# Nanobody edits against Aspergillus cell wall mannoprotein 1

The target was cell wall mannoprotein 1 from Aspergillus subgen. Circumdati: MLAKHVLAVLLSVGASAIPFDKRDASAVLADFNTLSTDLSALGSAISSFDGTLNGALGVQQKEGQVETALKQTVSDVKASTAFSAADSTSVTNAVTGLEPSIVNVLNDLVSKKSGFDSVGVTSIVVSDLNSLHDLTGQLSTELQSKVTSGDASTISDEAARLDAEYKKAIAAYS

The starting nanobody, numbered sequentially along its chain: QVQLQESGGGLVQPGGSLRLSCAASGTTSRIEWVGWYRQAPGKERELVASISEKDITDYAESVEGRFTISRDNVKNTLYLQMNSLKPEDTAMYYCRDFATNSWGQGTQVTVSS

Predicted structure:
């Protein structure tokens, strides 16, 4: 009886009285799951790119989904308070786990450069690389301010490796 | 952001022609990779034609040979020349900028006797 009444009152009050604009680790971890899925879809689209304009459009659509997921993740990390030690570990494992997928996407974009060039979309690929580079850097910076100092060092090391990979890919398109 | 405005739709008889225009504006309004979509009643929006920065074009099979996409970089305007129109071409036609994922409001094309 008391648990039912307390639950009903809390749901009622929560809807109207309490300003709430923070995010927690569970939202950020869900964002990383979306990023992982979207990076995989982008990687598959690049790998299967057939050298046609329609094939390039398929790649651009998946890249747009990765950008959207990155922006959402940056926003949710910004809105989070500092993570507990356990949540810091979980978030750090999630972001470092994305590194192979990001590197594969960058390498595949470079290997497909002649195909993108032949259909006249390399300026858009460079713009996409710069956007992904910037968003990845923003995410790393925001995470470093929310995780433990040991985890911040791990994320900083990953950021340095990814920065080098982005610069290499951008240079290959110059 | 780019803002897109279609024009040139209307009522036309089978076998007739129309030329659609899509004017682009905004602070960074150069159109580079753009296309035309259409949506017939009860159907999903489908890509009709696209053009890249190098003027490489692609067409849906149903319109190839009848429709021509082109671009005027001085006017920053995308065109769709539609010849030999059929009742099946009746749809709302939209332009899209692929770099910014921006859409126009659409222009109606109706092909009927």
């Amino acid at each position: 009886m008391l648990a039912k009444h307390v639950l009903a009152v809390l749901l009622s009050v929560g809807a109207s009285a309490i300003p709430f604009d923070k995010r927690d680790a569970s939202a950020v971890l869900a964002d990383f799951n979306t990023l992982s899925t979207d990076l995989s879809a982008l990687g598959s689209a690049i790998s299967s790119f057939d050298g046609t304009l329609n094939g390039a459009l398929g790649v651009q659509q998946k890249e747009g989904q990765v950008e959207t997921a990155l922006k959402q993740t940056v926003s949710d990390v910004k809105a989070s308070t500092a993570f507990s030690a356990a949540d810091s570990t979980s978030v750090t494992n999630a972001v470092t786990g994305l590194e192979p997928s990001i590197v594969n996407v960058l390498n595949d974009l470079v290997s497909k450069k002649s195909g993108f060039d032949s259909v006249g979309v390399t300026s858009i690929v460079v713009s996409d690389l710069n956007s992904l580079h910037d968003l990845t850097g923003q995410l790393s910076t925001e995470l470093q301010s929310k995780v433990t100092s040991g985890d911040a060092s791990t994320i900083s090391d990953e950021a340095a490796r990814l920065d080098a990979e982005y610069k290499k890919a951008i240079a290959a398109y110059s | 952001q780019v803002q897109l405005q279609e024009s040139g739709g209307g009522l036309v008889q089978p076998g007739g022609s129309l030329r659609l225009s899509c004017a682009a504006s905004g602070t960074t309004s150069r159109i580079e990779w753009v296309g035309w979509y259409r949506q017939a009643p009860g159907k999903e929006r489908e890509l009709v034609a696209s053009i890249s920065e190098k003027d490489i074009t692609d067409y849906a099979e149903s319109v190839e040979g009848r429709f021509t996409i082109s671009r005027d970089n001085v006017k920053n305007t995308l065109y769709l020349q539609m010849n030999s129109l059929k009742p099946e071409d009746t749809a709302m036609y939209y332009c899209r900028d692929f770099a910014t994922n921006s859409w126009g409001q659409g222009t109606q094309v109706t092909v009927s006797s």

All structures and effects on binding described here are computational predictions, not measurements.

## S52V+E53L

The predicted effect of S52V+E53L on binding was strongly unfavorable. In the starting design, the first template, CDR2 residue Ser52 packed against target Leu53 and Gly120 and hydrogen-bonded to the Val119 backbone. Binder Glu53 bonded to target Ser123 and, backbone to backbone, to Gly120. The variant could not be placed reliably, perhaps because neither new side chain can hydrogen-bond.

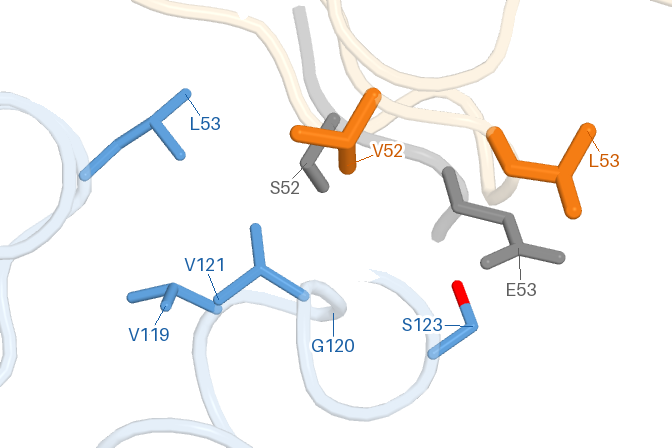
S52V+E53L near target Leu53, Val119, Gly120, Val121 and Ser123, with old side chains in gray, new ones in orange and target residues in blue. These views use one predicted model apiece and draw its polar contacts as dashes; some don't hold up in repeat predictions, and the text doesn't count them.

## E32T+R96L

In the E32T+R96L variant, predicted recognition of the target about equaled the template's, and the template stayed. CDR1 Glu32 had hydrogen-bonded to target Ser123, whereas threonine only grazed Ile124. In CDR3, Arg96 had brushed target Gln61, and leucine made no lasting contact. Neither original contact seemed essential.

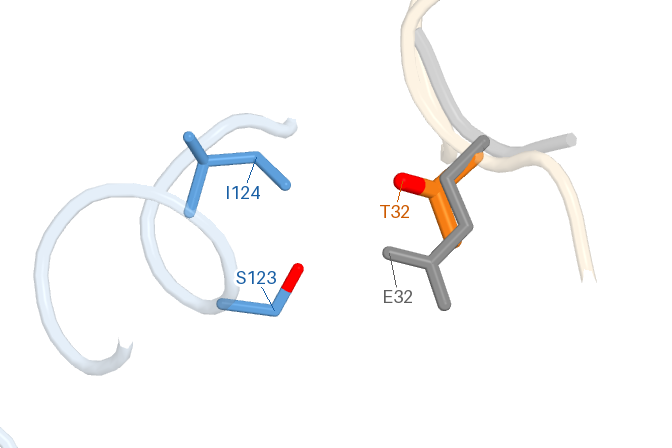
E32T near target Ser123 and Ile124.

## E32D+S52N

With E32D+S52N, the nanobody was predicted to bind much more loosely than the template. The shorter Asp32 lost the bond to target Ser123. Asn52 kept the contacts with the target's Val119 backbone and Gly120, but both it and binder Asp58 stopped packing on target Leu53. Since the previous variant had tolerated losing the Ser123 bond, position 52 was the likelier cause.

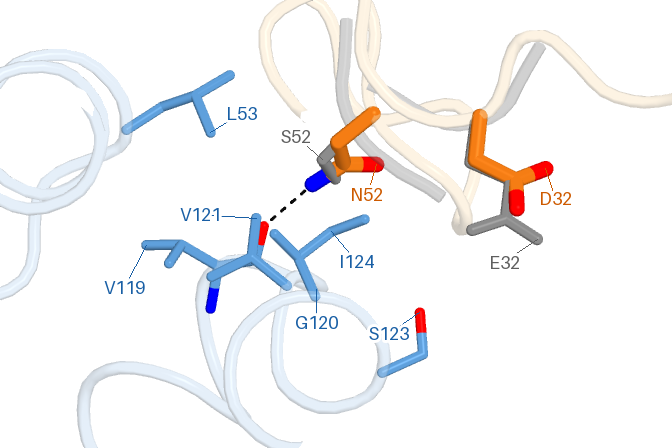
S52N+E32D near target Leu53, Val119, Gly120, Val121, Ser123 and Ile124.

## E32R+D58E

E32R+D58E had a favorable predicted effect and became the template. Where Glu32 had bonded only to target Ser123, arginine hydrogen-bonded to that residue's side chain and backbone, reached Ser127 and packed on Ile124. In CDR2, Asp58 had simply rested against target Leu53. Glutamate packed on Leu53 and Asn54, bonding to both backbones and the Asn54 side chain. Extra length probably brought these polar groups within reach, though the credit could not be divided between the edits.

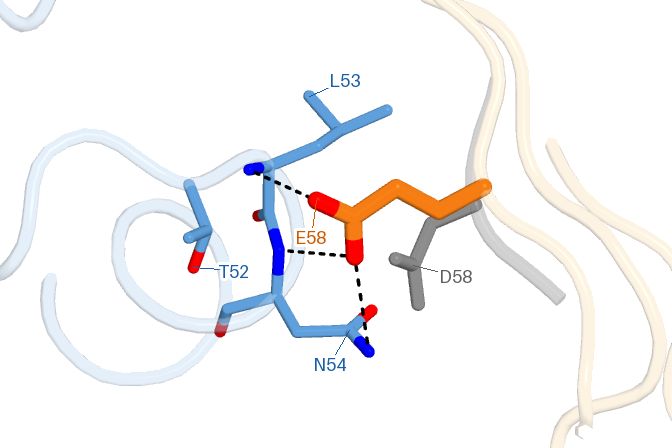
D58E near target Thr52, Leu53 and Asn54.

## I56M+E58F

For I56M+E58F, computed recognition was far poorer than in the template, and no dependable binding arrangement emerged. CDR2 Ile56, which had packed on target Val119, became a longer, more flexible methionine. Phenylalanine at binder position 58 could not supply glutamate's side-chain hydrogen bonds, a plausible cause of the decline.

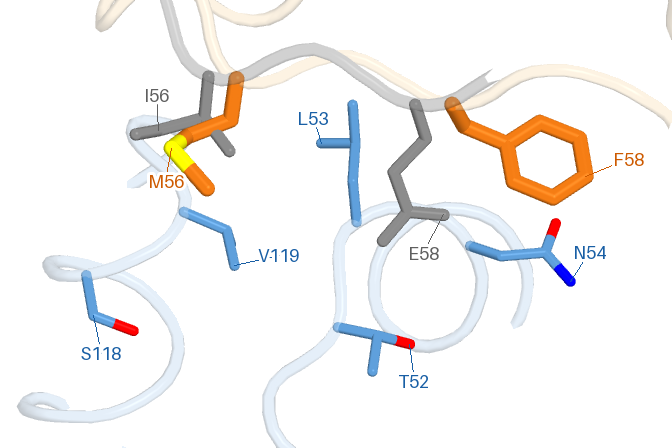
E58F+I56M near target Thr52, Leu53, Asn54, Ser118 and Val119.

## R30P+W33L+I56V

R30P+W33L+I56V gave a tighter predicted binder and was carried forward. CDR1 Trp33 had spread across target Leu53, Ala56, Leu57, Gln60, Val121 and Ile124, while leucine kept only Leu57, Val121 and Ile124. Binder Val56 held target Val119 as isoleucine had, and position 30 had no stable contact before or after. Binder Ser50 gained a hydrogen bond to target Asn54. Smaller hydrophobic side chains may have let the loops seat better, but no edit was isolated.

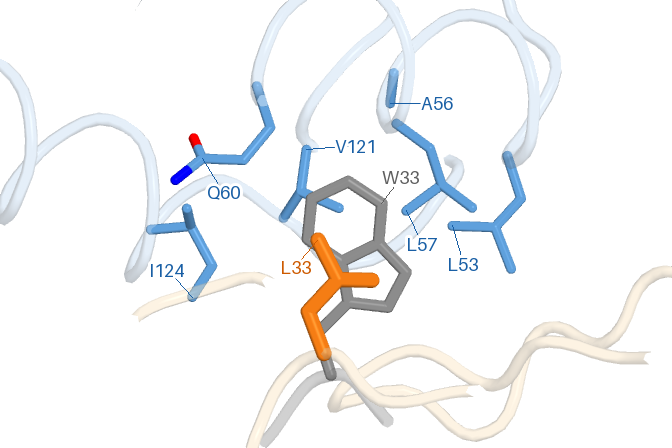
W33L near target Leu53, Ala56, Leu57, Gln60, Val121 and Ile124.

## L33A+S50N+S52A

The modelled effect of L33A+S50N+S52A was unfavorable. Binder Ala33 lost target Leu57 and scarcely reached Val121 and Ile124. Asn50 traded serine's bond to target Asn54 for packing on Leu53, and Ala52 kept its packing but lost the bond to the target's Val119 backbone. Binder Glu58 also lost its bond to the Asn54 side chain. New packing elsewhere, including binder Leu47 on target Asn54, apparently did not compensate.

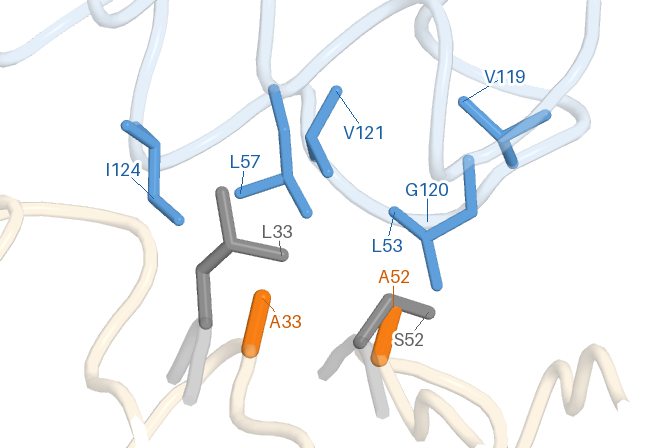
S52A+L33A near target Leu53, Leu57, Val119, Gly120, Val121 and Ile124.

## S50V+S52Q+E58R

In the S50V+S52Q+E58R variant, predicted recognition fell far below the template's, with no trustworthy placement on the target. Valine removed the Ser50 hydroxyl that had bonded to target Asn54, glutamine added bulk beside target Val119 and Gly120, and arginine reversed the charge facing target Leu53 and Asn54. Any of these could have unsettled CDR2.

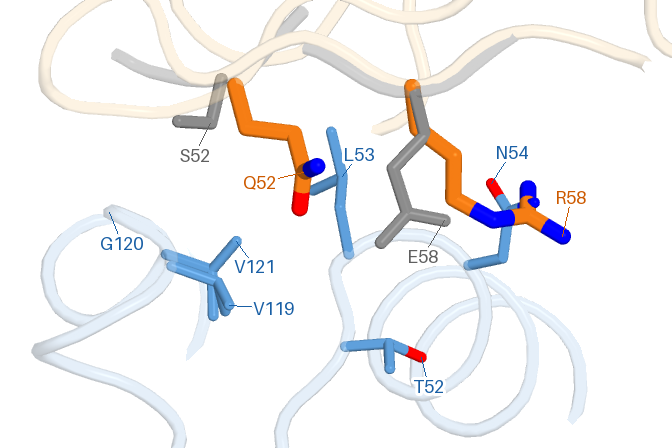
E58R+S52Q laid onto the template's pose, near target Thr52, Leu53, Asn54, Val119, Gly120 and Val121.

## R32Y+V56Y+R96L

R32Y+V56Y+R96L was expected to bind far more loosely than the template. Tyr32 merely packed on target Ser123, giving up arginine's hydrogen bonds and its contact with Ile124. Tyr56 added target Leu53 to its Val119 contact, and Leu96 lost the faint touch on target Gln61. R96L had already appeared in a neutral variant, so suspicion fell on the tyrosines, especially the lost bonds at binder position 32.

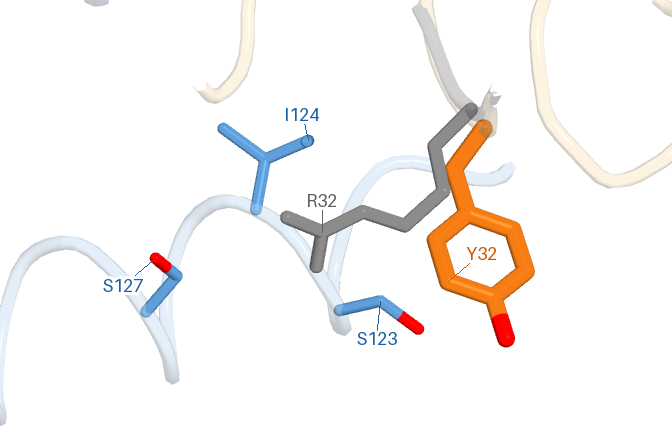
R32Y near target Ser123, Ile124 and Ser127.

## L33G+I51V+S52D

L33G+I51V+S52D had a strongly unfavorable computed effect, and its position on the target was uncertain. Glycine removed the Leu33 side chain that had covered target Leu57, Val121 and Ile124. Aspartate put a charge where Ser52 had fitted against target Leu53 and Gly120, probably a poor setting for one. Binder Ile51 had only skimmed target Leu53, making its edit a less likely cause.

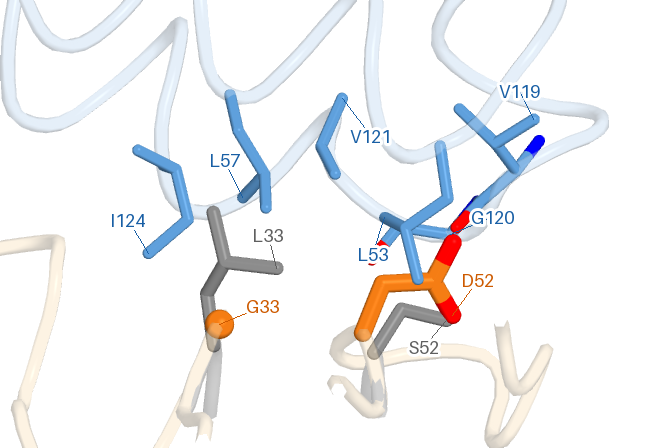
S52D+L33G laid onto the template's pose, near target Leu53, Leu57, Val119, Gly120, Val121 and Ile124.

## V34M+A99I

With V34M+A99I, predicted recognition roughly matched the template's, and neither edit was kept. Binder position 34 made no lasting contact either way. CDR3 Ala99 had grazed target Gln60 and Ile124, and isoleucine packed properly on Ile124. Meanwhile, binder Leu33 exchanged target Val121 for Gln60 and Ser50 gained Leu53, but Ser52 and Glu53 lost their contacts with target Gly120. Gains and losses seemed to cancel.

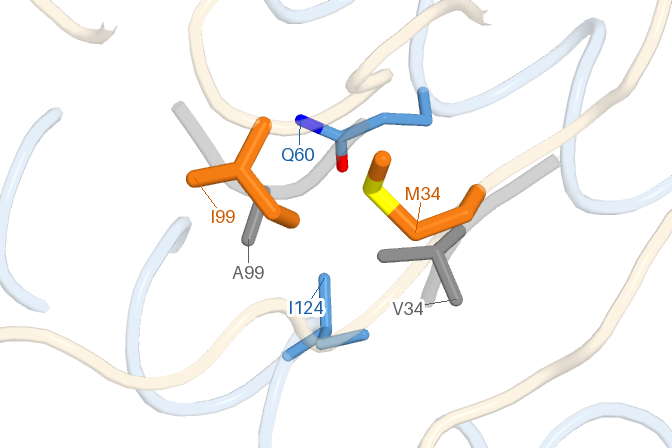
A99I+V34M, with target Gln60 and Ile124.

## R32T+E53Q+F98A

R32T+E53Q+F98A made a much looser predicted binder than the template. Thr32 kept a bond to target Ser123 and packing on Ile124, but lost the bonds to Ser127 and the Ser123 backbone. Binder Gln53 only brushed target Gly120 and Ser123, where glutamate had hydrogen-bonded. In CDR3, Ala98 kept a backbone bond to target Gln60 but lost phenylalanine's packing on Leu57. Binder Ser50 and Glu58 also loosened their hold on target Asn54, so the cost was probably shared.

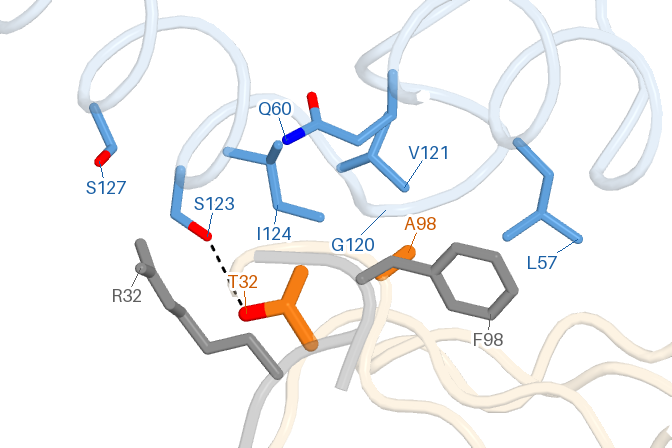
R32T+F98A near target Leu57, Gln60, Gly120, Val121, Ser123, Ile124 and Ser127.

## R32I+S52W+E53Y

The predicted effect of R32I+S52W+E53Y was strongly unfavorable, and no credible complex formed. Isoleucine could not reproduce the bonds from Arg32 to target Ser123 and Ser127. Large rings replaced binder Ser52 and Glu53, which had lain close against target Gly120, and likely crowded that loop.

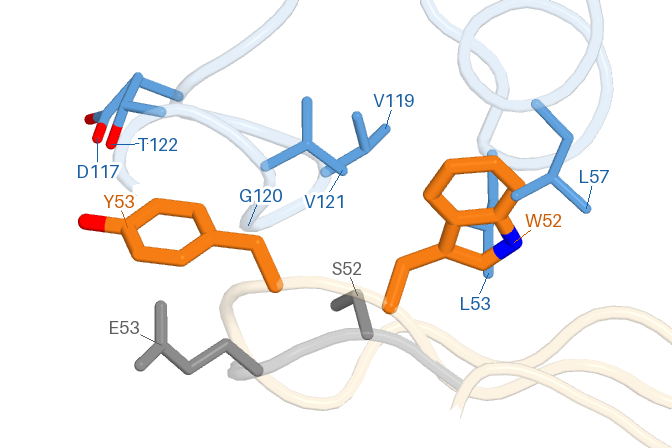
S52W+E53Y laid onto the template's pose, near target Leu53, Leu57, Asp117, Val119, Gly120, Val121 and Thr122.

## S52T+K54F+E58L

In S52T+K54F+E58L, modelled recognition was far poorer than in the template. Thr52 preserved the bond to the target's Val119 backbone and added packing on Val119 and Val121. CDR2 Phe54 still lay on target Gly120 but lacked lysine's salt bridge to Asp117. Leu58 packed on target Leu53 and Asn54 without glutamate's hydrogen bonds. Binder Arg32, Ser50 and Glu53 also lost bonds, suggesting that extra packing could not replace the polar contacts.

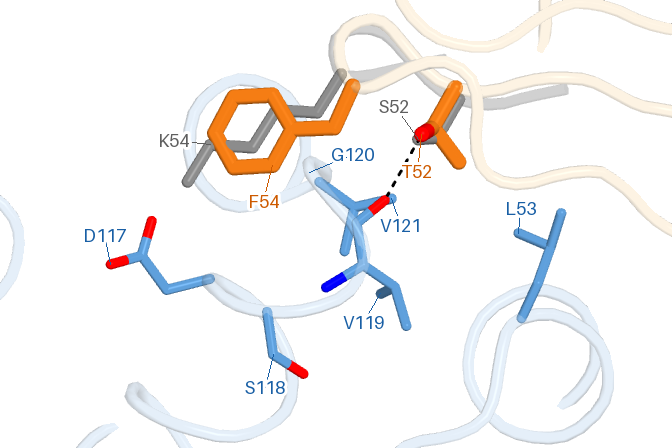
S52T+K54F near target Leu53, Asp117, Ser118, Val119, Gly120 and Val121.

## K54G+A99I+T100R

K54G+A99I+T100R was predicted to bind more tightly and became the template. Gly54 gave up the salt bridge to target Asp117 but bonded backbone to backbone with Gly120, as binder Glu53 had before. Glycine's flexibility may have allowed this approach. Ile99 packed on target Gln60 and Ile124, which alanine had only grazed, while binder position 100 stayed without stable contact. Binder Leu33 again exchanged target Val121 for Gln60, and Ser52 lost Gly120. A99I had been neutral alongside V34M, so K54G was a plausible but unproven source of the gain.

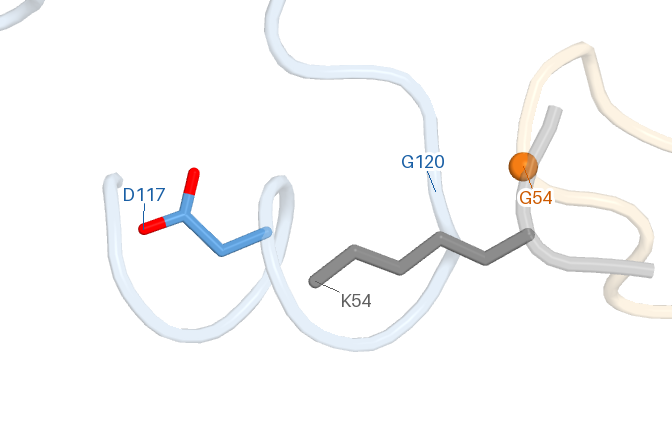
K54G near target Asp117 and Gly120.

## R32T+G54N+E58F

The computed effect of R32T+G54N+E58F was strongly unfavorable. Thr32 hardly reached target Ile124 and lost the bonds to Ser123 and Ser127. Binder Asn54 packed on target Gly120 without glycine's backbone bond, and Phe58 packed on target Leu53 and Asn54 with no hydrogen bonds. Each edit removed polar contacts, which likely explained the drop.

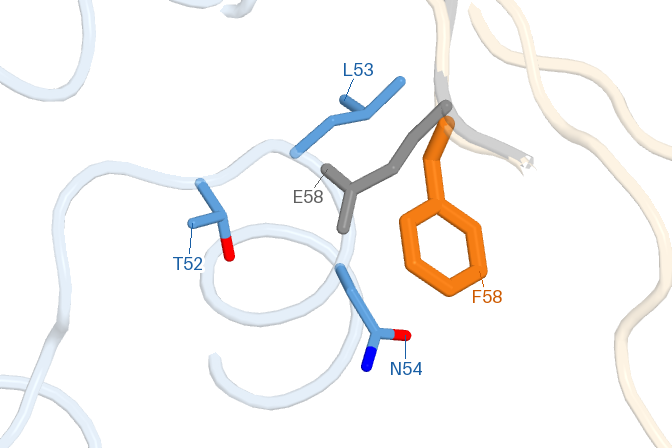
E58F near target Thr52, Leu53 and Asn54.

## The final design and what the target favored

The best design combined R30P+E32R+W33L+K54G+I56V+D58E+A99I+T100R. It had a confidently modelled interface and was predicted to bind far better than the starting nanobody.

Its sequence was: QVQLQESGGGLVQPGGSLRLSCAASGTTSPIRLVGWYRQAPGKERELVASISEGDVTEYAESVEGRFTISRDNVKNTLYLQMNSLKPEDTAMYYCRDFIRNSWGQGTQVTVSS

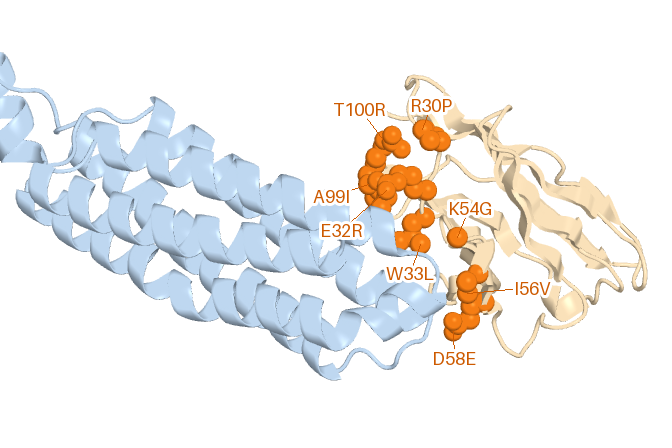
The whole final complex, with the target in pale blue, the binder in pale orange and side chains that differ from the start as orange spheres.

The predictions favored long polar side chains at two helical sites: binder Arg32 against target Ser123, Ile124 and Ser127, and binder Glu58 against target Leu53 and Asn54. Once these were in place, every variant replacing either fared far worse, though always with other edits present.

At the target's Val119 and the Gly120 loop, they favored small residues that could bond to the backbone, namely binder Ser52 and Gly54, with Glu53 reaching target Ser123 and a compact Val56 on Val119. No variant replacing Ser52 or Glu53 matched its template, whereas the salt bridge to target Asp117 appeared dispensable.

Over target Leu57, Gln60 and Ile124, they favored hydrophobic cover from binder Leu33, Phe98 and Ile99, although the benefit of Ile99 itself was uncertain. Binder positions 30, 34, 96 and 100 made little or no contact. The predictions argued against shrinking position 33 to alanine or glycine, putting bulk or charge at 52, and trading the hydrogen bonds at 32 and 58 for hydrophobic or aromatic packing.